The target is a winged helix-turn-helix transcriptional regulator from Elioraea.

Target sequence: MDVSTLDAQAEAAAALLKSLANPVRLKILCALVEGERSVGALAERAGVRETVVSQHLMRLRAEGLVKNRRVATTVYYAITEGPALGVLEALHEAFCRPEQAPRR

Starting binder sequence: GEEEEREKKESLFDFLENNEEILDILDEFRKGFQEALKRLSEIKEEDFESEEERKIYRIFKRSLIEFFGKGGNFIMDFFEYLMEQVAAQ

Predicted structure:
Amino acid sequence: MDVSTLDAQAEAAAALLKSLANPVRLKILCALVEGERSVGALAERAGVRETVVSQHLMRLRAEGLVKNRRVATTVYYAITEGPALGVLEALHEAFCRPEQAPRR
Amino acid sequence: GEEEEREKKESLFDFLENNEEILDILDEFRKGFQEALKRLSEIKEEDFESEEERKIYRIFKRSLIEFFGKGGNFIMDFFEYLMEQVAAQ
């Protein structure tokens, strides 16, 4: 393994972590770990406007973390297969699973 | 190159994340379009005076929806276009 390959791997991992370092983006991704969702459903789940979700989804899609699928007049988003999914599942299990943090 | 384009896209992402007033403005456009679609759905074709008018109305309605993203989320289409414009600079 040469130094240039290690540097590229470190940059890719850092980019992933930078992409995850936003609370709204994490809420979106946690919801998507649970299944495909539309922009409207994500906005409702994350407690933000649809345009806020849309700009985060643009970033996530450009970074290869989510993909979309059109069904009739609705567009759904899902997490792409890959190494990021494992990280997101771990975050979801630790912080986002509903039965893990019941409240009164 | 590809790295320069990635840096330009990242700058756009940061700009939008840090400037909620811009997103508020876009949200007003989104809401206005949804209201316009609702009002269009309430227009009855039979209330037009002629078949020529009904034909034009059908073309108008279809064209409006297609122009703004096929009745979907035209904001997402705009963001994709904007990202491409920034990357091309």

All structures and binding changes described here are computational predictions, not experimental observations.

## Mutant 1

The starting binder is the first reference, the best design so far, and receives p.Glu20Pro + p.Met76Glu + p.Met83Gln. Its Glu20 grazes target Arg49, while Met76 and Met83, on helix 5, rest against target Ser54 and Met58, respectively.

The combination is predicted to destabilize the complex greatly, and no reliable binding mode emerges. Proline may distort helix 2, and polar side chains may poorly replace the methionines, but these effects cannot be separated.

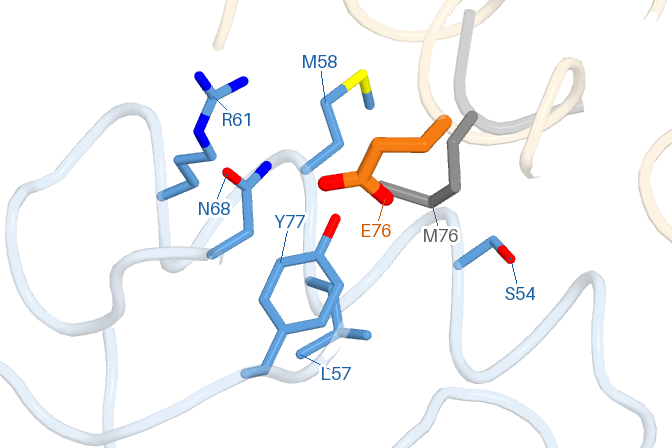
Binder p.Met76Glu overlaid on the reference pose near target Ser54, Arg61 and Tyr77, with the old side chain gray, the new one orange and target residues blue. Dashes in these pictures mark polar contacts in a single prediction; the description keeps to bonds found in a majority of the models.

## Mutant 2

Next comes p.Lys9Leu + p.Met76Glu + p.Glu80Asp. Binder Lys9 has no lasting target contact, Met76 lies against target Ser54, and Glu80 forms a salt bridge with target Arg61.

This mutant is predicted to stabilize the complex and becomes the reference. Glu76 hydrogen-bonds to target Ser54 and Tyr77 and pairs with Arg61, as does Asp80, while Leu9 stays off the interface. A carboxylate plausibly suits these hydroxyls and the nearby positive charge better than methionine does, although its contribution is not isolated. Glu76 alone therefore seems unlikely to explain mutant 1.

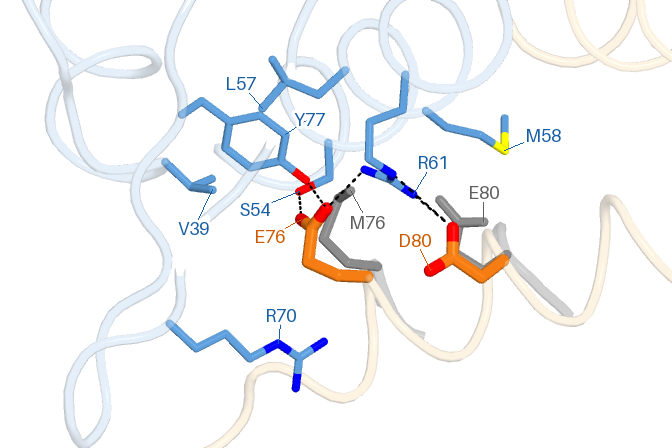
Binder p.Met76Glu + p.Glu80Asp with target Ser54, Arg61, Arg70 and Tyr77.

## Mutant 3

In p.Leu16Tyr + p.Arg30Phe + p.Phe79Ile, binder Leu16 starts out brushing target Gln55 and Met58, and Arg30 brushing Glu50 and Thr51. Phe79 sits against target Ser54, Gln55 and Met58.

A large destabilization of the complex is predicted, with no dependable placement of the binder. The new aromatic rings may crowd the interface edge, or the branched isoleucine may fit poorly against the target helix.

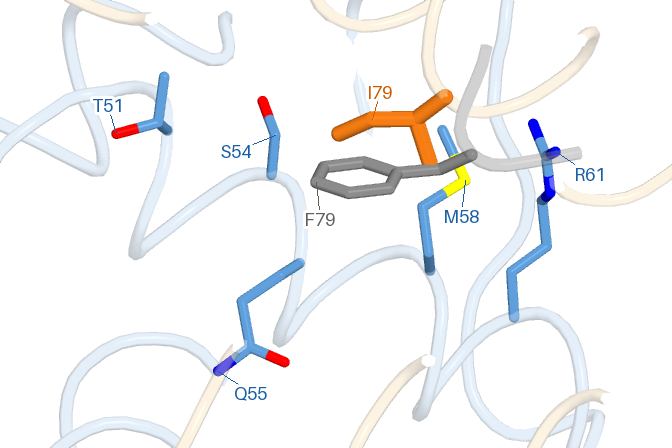
Binder p.Phe79Ile beside target Ser54, Gln55 and Met58.

## Mutant 4

This mutant carries p.Leu23Gly + p.Glu76Ser. In the reference, Leu23 nestles against target Thr51, Val52 and Gln55, and Glu76 engages target Ser54, Tyr77 and Arg61.

The pair is predicted to destabilize the complex. The binder adopts a different pose, with Ser76 hydrogen-bonding to target Arg59 and Gly23 just reaching Arg61. Removing a hydrophobic side chain and a charged one together probably leaves too little to hold the original arrangement.

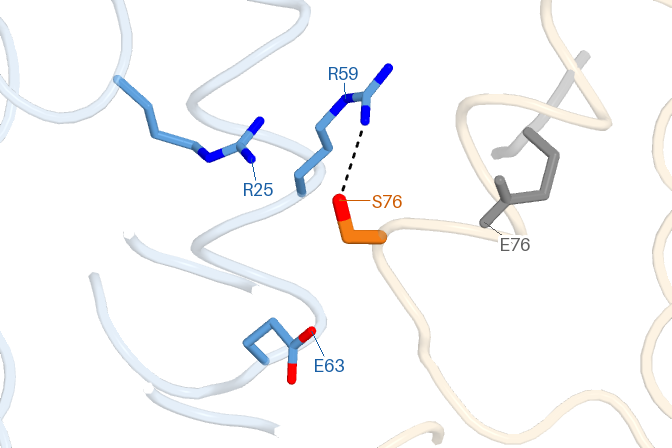
Binder p.Glu76Ser, with the reference overlaid on the new pose, near target Arg25, Arg59 and Glu63.

## Mutant 5

Here p.Asp24Asn + p.Phe79Ala alters the binder's salt bridge to target Arg49 and the ring that covers target Ser54, Gln55 and Met58.

Predicted stability is essentially unchanged, and the reference stays. Asn24 hydrogen-bonds to Arg49, and Ala79 still touches Met58. Binder Leu16 now leans on Met58 too, and Glu76 on target Val39 and Val75, which may offset the smaller side chain. The ring at position 79 appears dispensable in this combination.

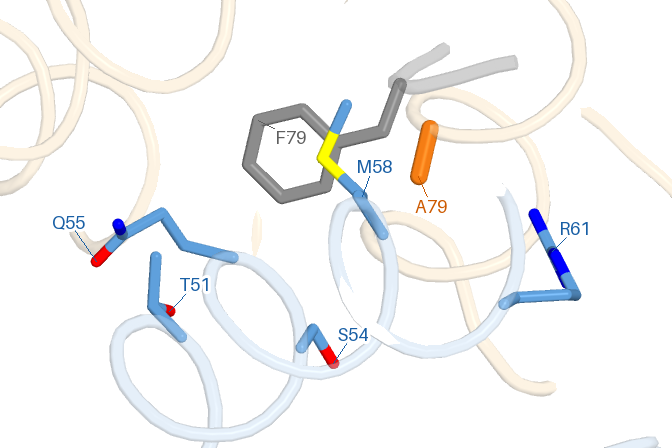
Binder p.Phe79Ala facing target Ser54, Gln55 and Met58.

## Mutant 6

Acidic binder residues change in p.Glu17Asn + p.Glu76Trp + p.Asp77Trp. Glu17 bridges target Arg25 and Arg59 and touches His56, Glu76 contacts target Ser54, Tyr77 and Arg61, and Asp77 pairs with target Arg70.

Together they are predicted to destabilize the complex severely, leaving its geometry uncertain. Likely causes are the loss of negative charge opposite these arginines and the bulk of adjacent tryptophans.

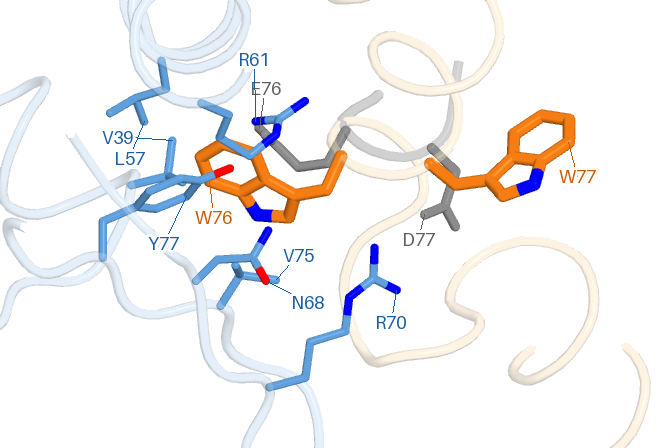
Binder p.Glu76Trp + p.Asp77Trp overlaid on the reference pose near target Arg61, Arg70 and Tyr77.

## Mutant 7

The mutations are p.Phe13Met + p.Asn73Arg. Binder Phe13 lies across target Met58, Arg59 and Ala62. Asn73, in a binder loop, hydrogen-bonds to the backbone of target Thr73 and touches Val75.

The model predicts a less stable complex. Met13 keeps the same neighbours, while Arg73 hydrogen-bonds to the backbone of target Ala72 but comes close to target Arg70. Repulsion between these arginines could contribute, as could replacing a rigid ring with a flexible chain.

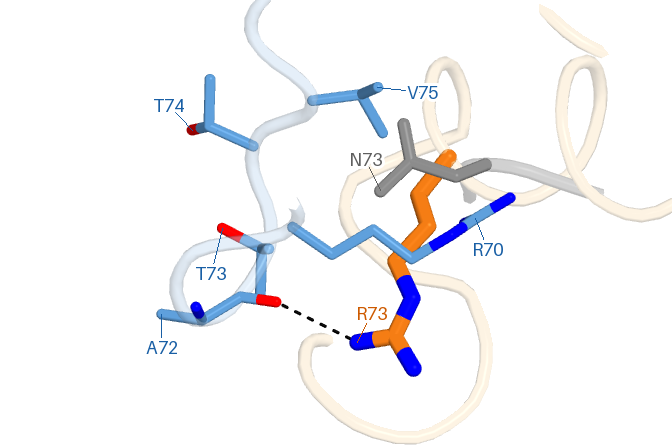
Binder p.Asn73Arg near target Arg70, Ala72, Thr73 and Val75.

## Mutant 8

With p.Phe13Tyr + p.Glu76Asp, a hydroxyl is added to the binder ring touching target Met58, Arg59 and Ala62, and the acid contacting target Ser54, Tyr77 and Arg61 is shortened.

These mutations are predicted to destabilize the complex. Asp76 retains its partners, but Tyr13 no longer touches Ala62, and binder Asp14 loses its salt bridge to Arg59. Helix 1 may sit less well with tyrosine, or the shorter acid may pull the binder out of position.

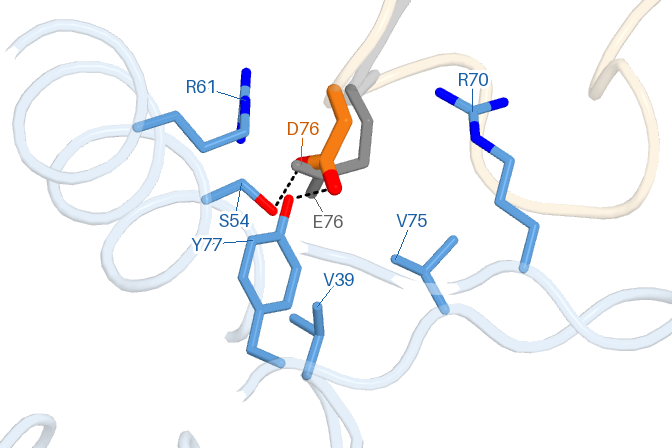
Binder p.Glu76Asp with target Ser54, Arg61 and Tyr77.

## Mutant 9

In p.Glu10Arg + p.Leu23Phe, the original binder residues are a glutamate paired with target Lys18 and a leucine set against target Thr51, Val52 and Gln55.

Destabilization of the complex is predicted, and the binder's position is unresolved. Arg10 would put a positive charge near Lys18, and phenylalanine may be too large for the leucine's site.

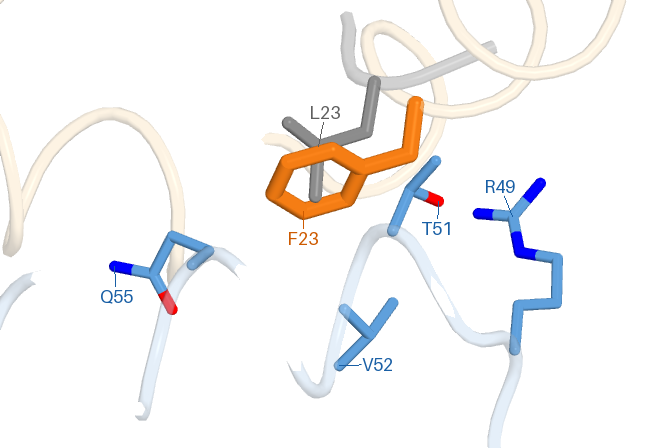
Binder p.Leu23Phe beside target Arg49, Thr51, Val52 and Gln55.

## Mutant 10

This mutant combines p.Phe13Tyr + p.Glu17Arg + p.Asn73Gly. Binder Phe13 contacts target Met58, Arg59 and Ala62, Glu17 contacts Arg25, His56 and Arg59, and Asn73 contacts Thr73 and Val75.

The complex is predicted to be far less stable, and no convincing arrangement is found. Placing Arg17 between target arginines is the most obvious suspect, since it turns attraction into repulsion, though the other mutations may add to the loss.

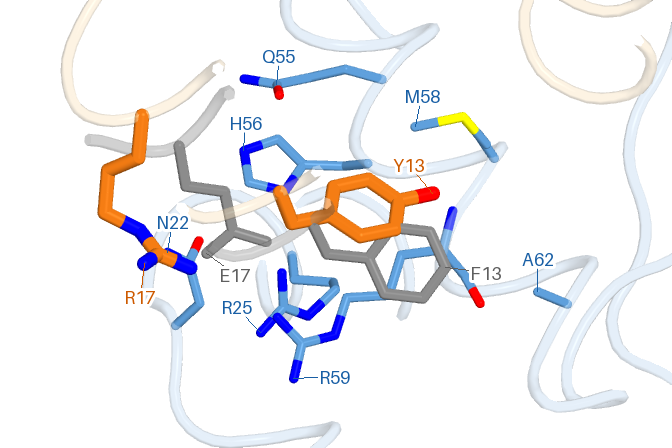
Binder p.Phe13Tyr + p.Glu17Arg overlaid on the reference pose near target Arg25, His56, Met58 and Arg59.

## Mutant 11

Amides replace acids in p.Glu10Gln + p.Glu21Gln. Binder Glu10 forms a salt bridge with target Lys18, and Glu21 only skims target Arg49.

The result is a predicted stabilization of the complex, so both mutations enter the reference. Gln10 lightly touches target Arg59, and Gln21 makes no steady contact. Binder Phe74 now rests on target Arg70 and Thr73, and Glu76 on Val75, while Asp14 lets go of Arg59 and Glu20 loses its firm contacts with Arg49 and Val52. Closer seating against the target's strands may explain the gain, and the Lys18 salt bridge seems expendable.

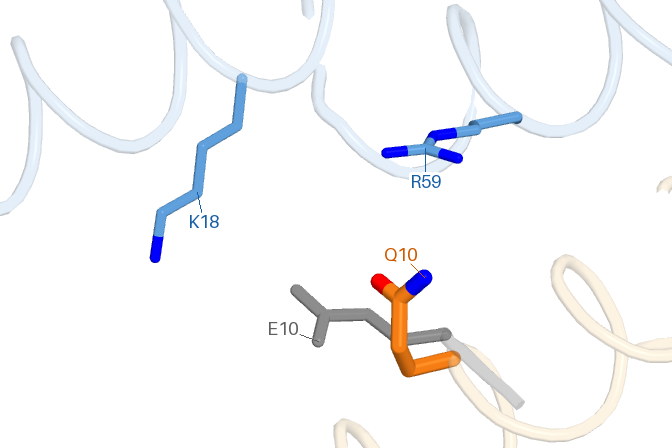
Binder p.Glu10Gln with target Lys18 and Arg59.

## Mutant 12

The pair p.Glu46Ser + p.Met83Gln changes a binder loop residue with no regular target contact and the methionine lying against target Met58.

It is predicted to destabilize the complex sharply, with no trustworthy pose. Glutamine resembles methionine in size but is polar, so it probably suits Met58 poorly. An indirect effect of Ser46 remains possible.

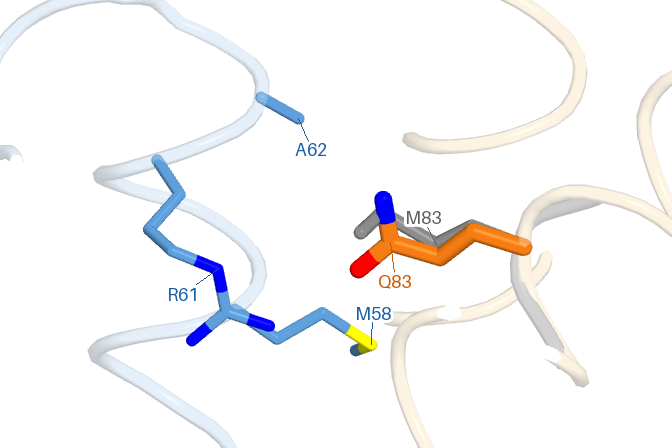
Binder p.Met83Gln overlaid on the reference pose near target Met58, Arg61 and Ala62.

## Mutant 13

Next is p.Glu20Lys + p.Asp27Asn + p.Phe79Ile. Binder Glu20 lightly contacts target Arg49 and Val52, Asp27 pairs with Arg49 and hydrogen-bonds to Thr51, and Phe79 covers target Ser54, Gln55 and Met58.

The prediction is a much less stable complex with an ill-defined binding mode. Lys20 and Asn27 make the surface facing Arg49 more positive, which plausibly weakens attraction. Ile79 also appears in mutant 3, but since alanine is tolerated in mutant 5, any harm it does more likely reflects its shape than the missing ring.

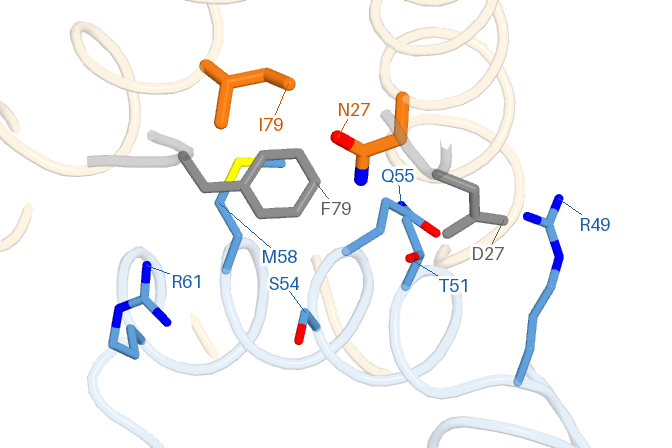
Binder p.Asp27Asn + p.Phe79Ile near target Arg49, Thr51, Ser54, Gln55 and Met58.

## Mutant 14

In p.Gln21Glu + p.Phe33Lys, binder position 21 returns to its starting residue and a loop phenylalanine becomes lysine. Neither old side chain touches the target consistently.

This pair is predicted to stabilize the complex and is carried forward. The new side chains also stay clear of the target, although binder Asp27 gains packing against target Thr51. The contacts offer little explanation for the improvement.

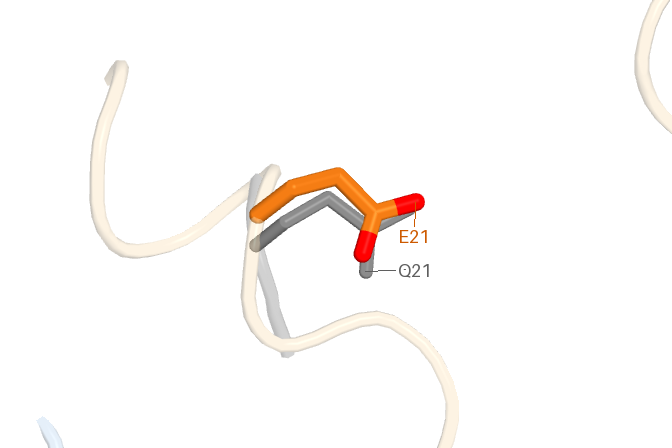
Binder p.Gln21Glu, with no target residue close enough to be drawn.

## Mutant 15

The binder receives p.Glu49Lys + p.Met83Gln. Its loop residue Glu49 has no stable target partner, and Met83 rests against target Met58.

A major loss of complex stability is predicted. Lys49 stays off the interface, Gln83 hydrogen-bonds to target Arg59 instead of contacting Met58, and binder Ile75 leaves target Ser54. Gln83 has now accompanied large losses with different partner mutations, suggesting that a polar group cannot replace the hydrophobic contact.

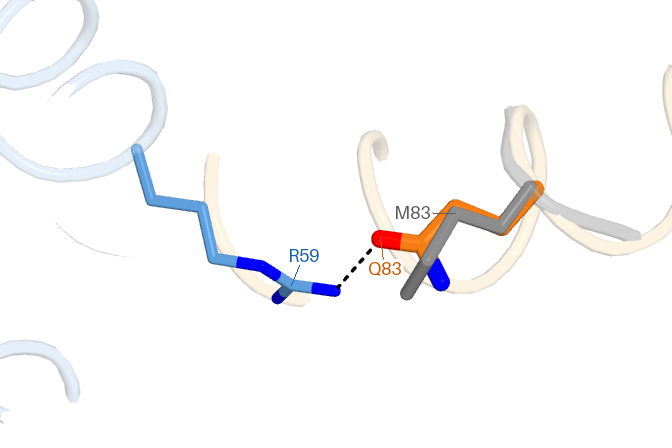
Binder p.Met83Gln near target Arg59, with the reference overlaid on the new pose.

## Mutant 16

Lysines are introduced by p.Glu17Lys + p.Met83Lys. Binder Glu17 pairs with target Arg25 and Arg59 beside His56, and Met83 contacts target Met58.

These are predicted to destabilize the complex heavily, and the binder cannot be placed with confidence. Lys17 would face like charges and Lys83 a hydrophobic side chain, so either could be responsible.

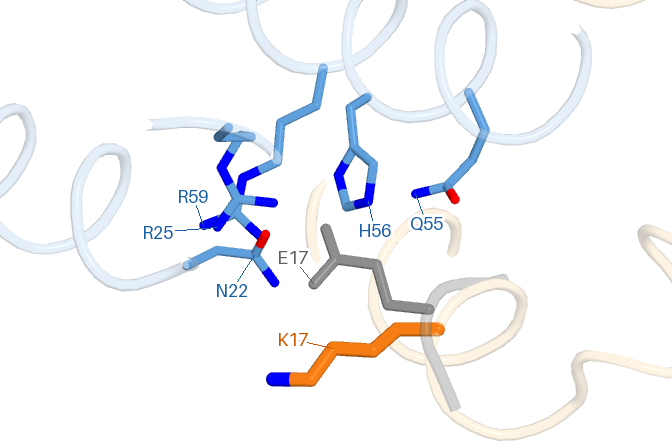
Binder p.Glu17Lys overlaid on the reference pose near target Arg25, His56 and Arg59.

## What the predictions favor

The best design overall is mutant 14, which differs from the start by p.Lys9Leu + p.Glu10Gln + p.Phe33Lys + p.Met76Glu + p.Glu80Asp. Its complex is predicted to be far more stable, with a confidently modelled interface.

Final binder sequence: GEEEEREKLQSLFDFLENNEEILDILDEFRKGKQEALKRLSEIKEEDFESEEERKIYRIFKRSLIEFFGKGGNFIEDFFDYLMEQVAAQ

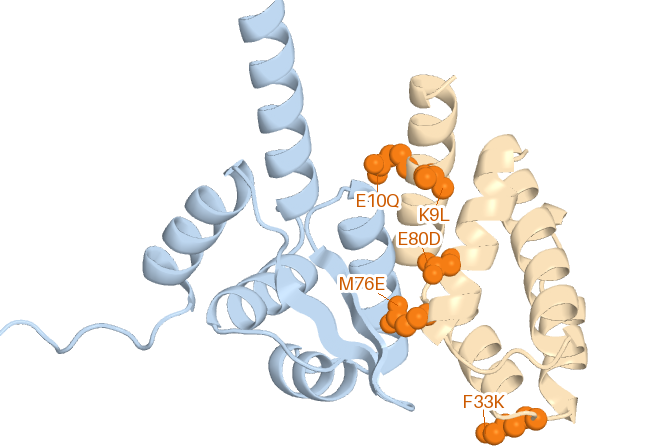
The final complex, with the target pale blue, the binder pale orange and side chains that differ from the start as orange spheres.

The predictions favor acidic binder residues opposite the target's arginines: Glu17 at Arg25 and Arg59, Asp24 and Asp27 at Arg49, Asp77 at Arg70, and Asp80 at Arg61. Position 24 also appears to accept asparagine. At position 76 they favor glutamate, which in the final model hydrogen-bonds to target Ser54 and lies against Val75 and Tyr77.

Hydrophobic binder residues complete the interface: Phe13 and Met83 at target Met58, Leu23 at Thr51, Val52 and Gln55, and Phe74 at Arg70 and Thr73. Phe79 covers target Ser54, Gln55 and Met58, although alanine appears tolerated there.

Because every mutation comes in a combination, the cautions are inferences. The predictions argue against positive charge near the target's basic residues, especially at binder position 17, against polar side chains at 83, isoleucine at 79, and much smaller or larger residues at 23 and 76.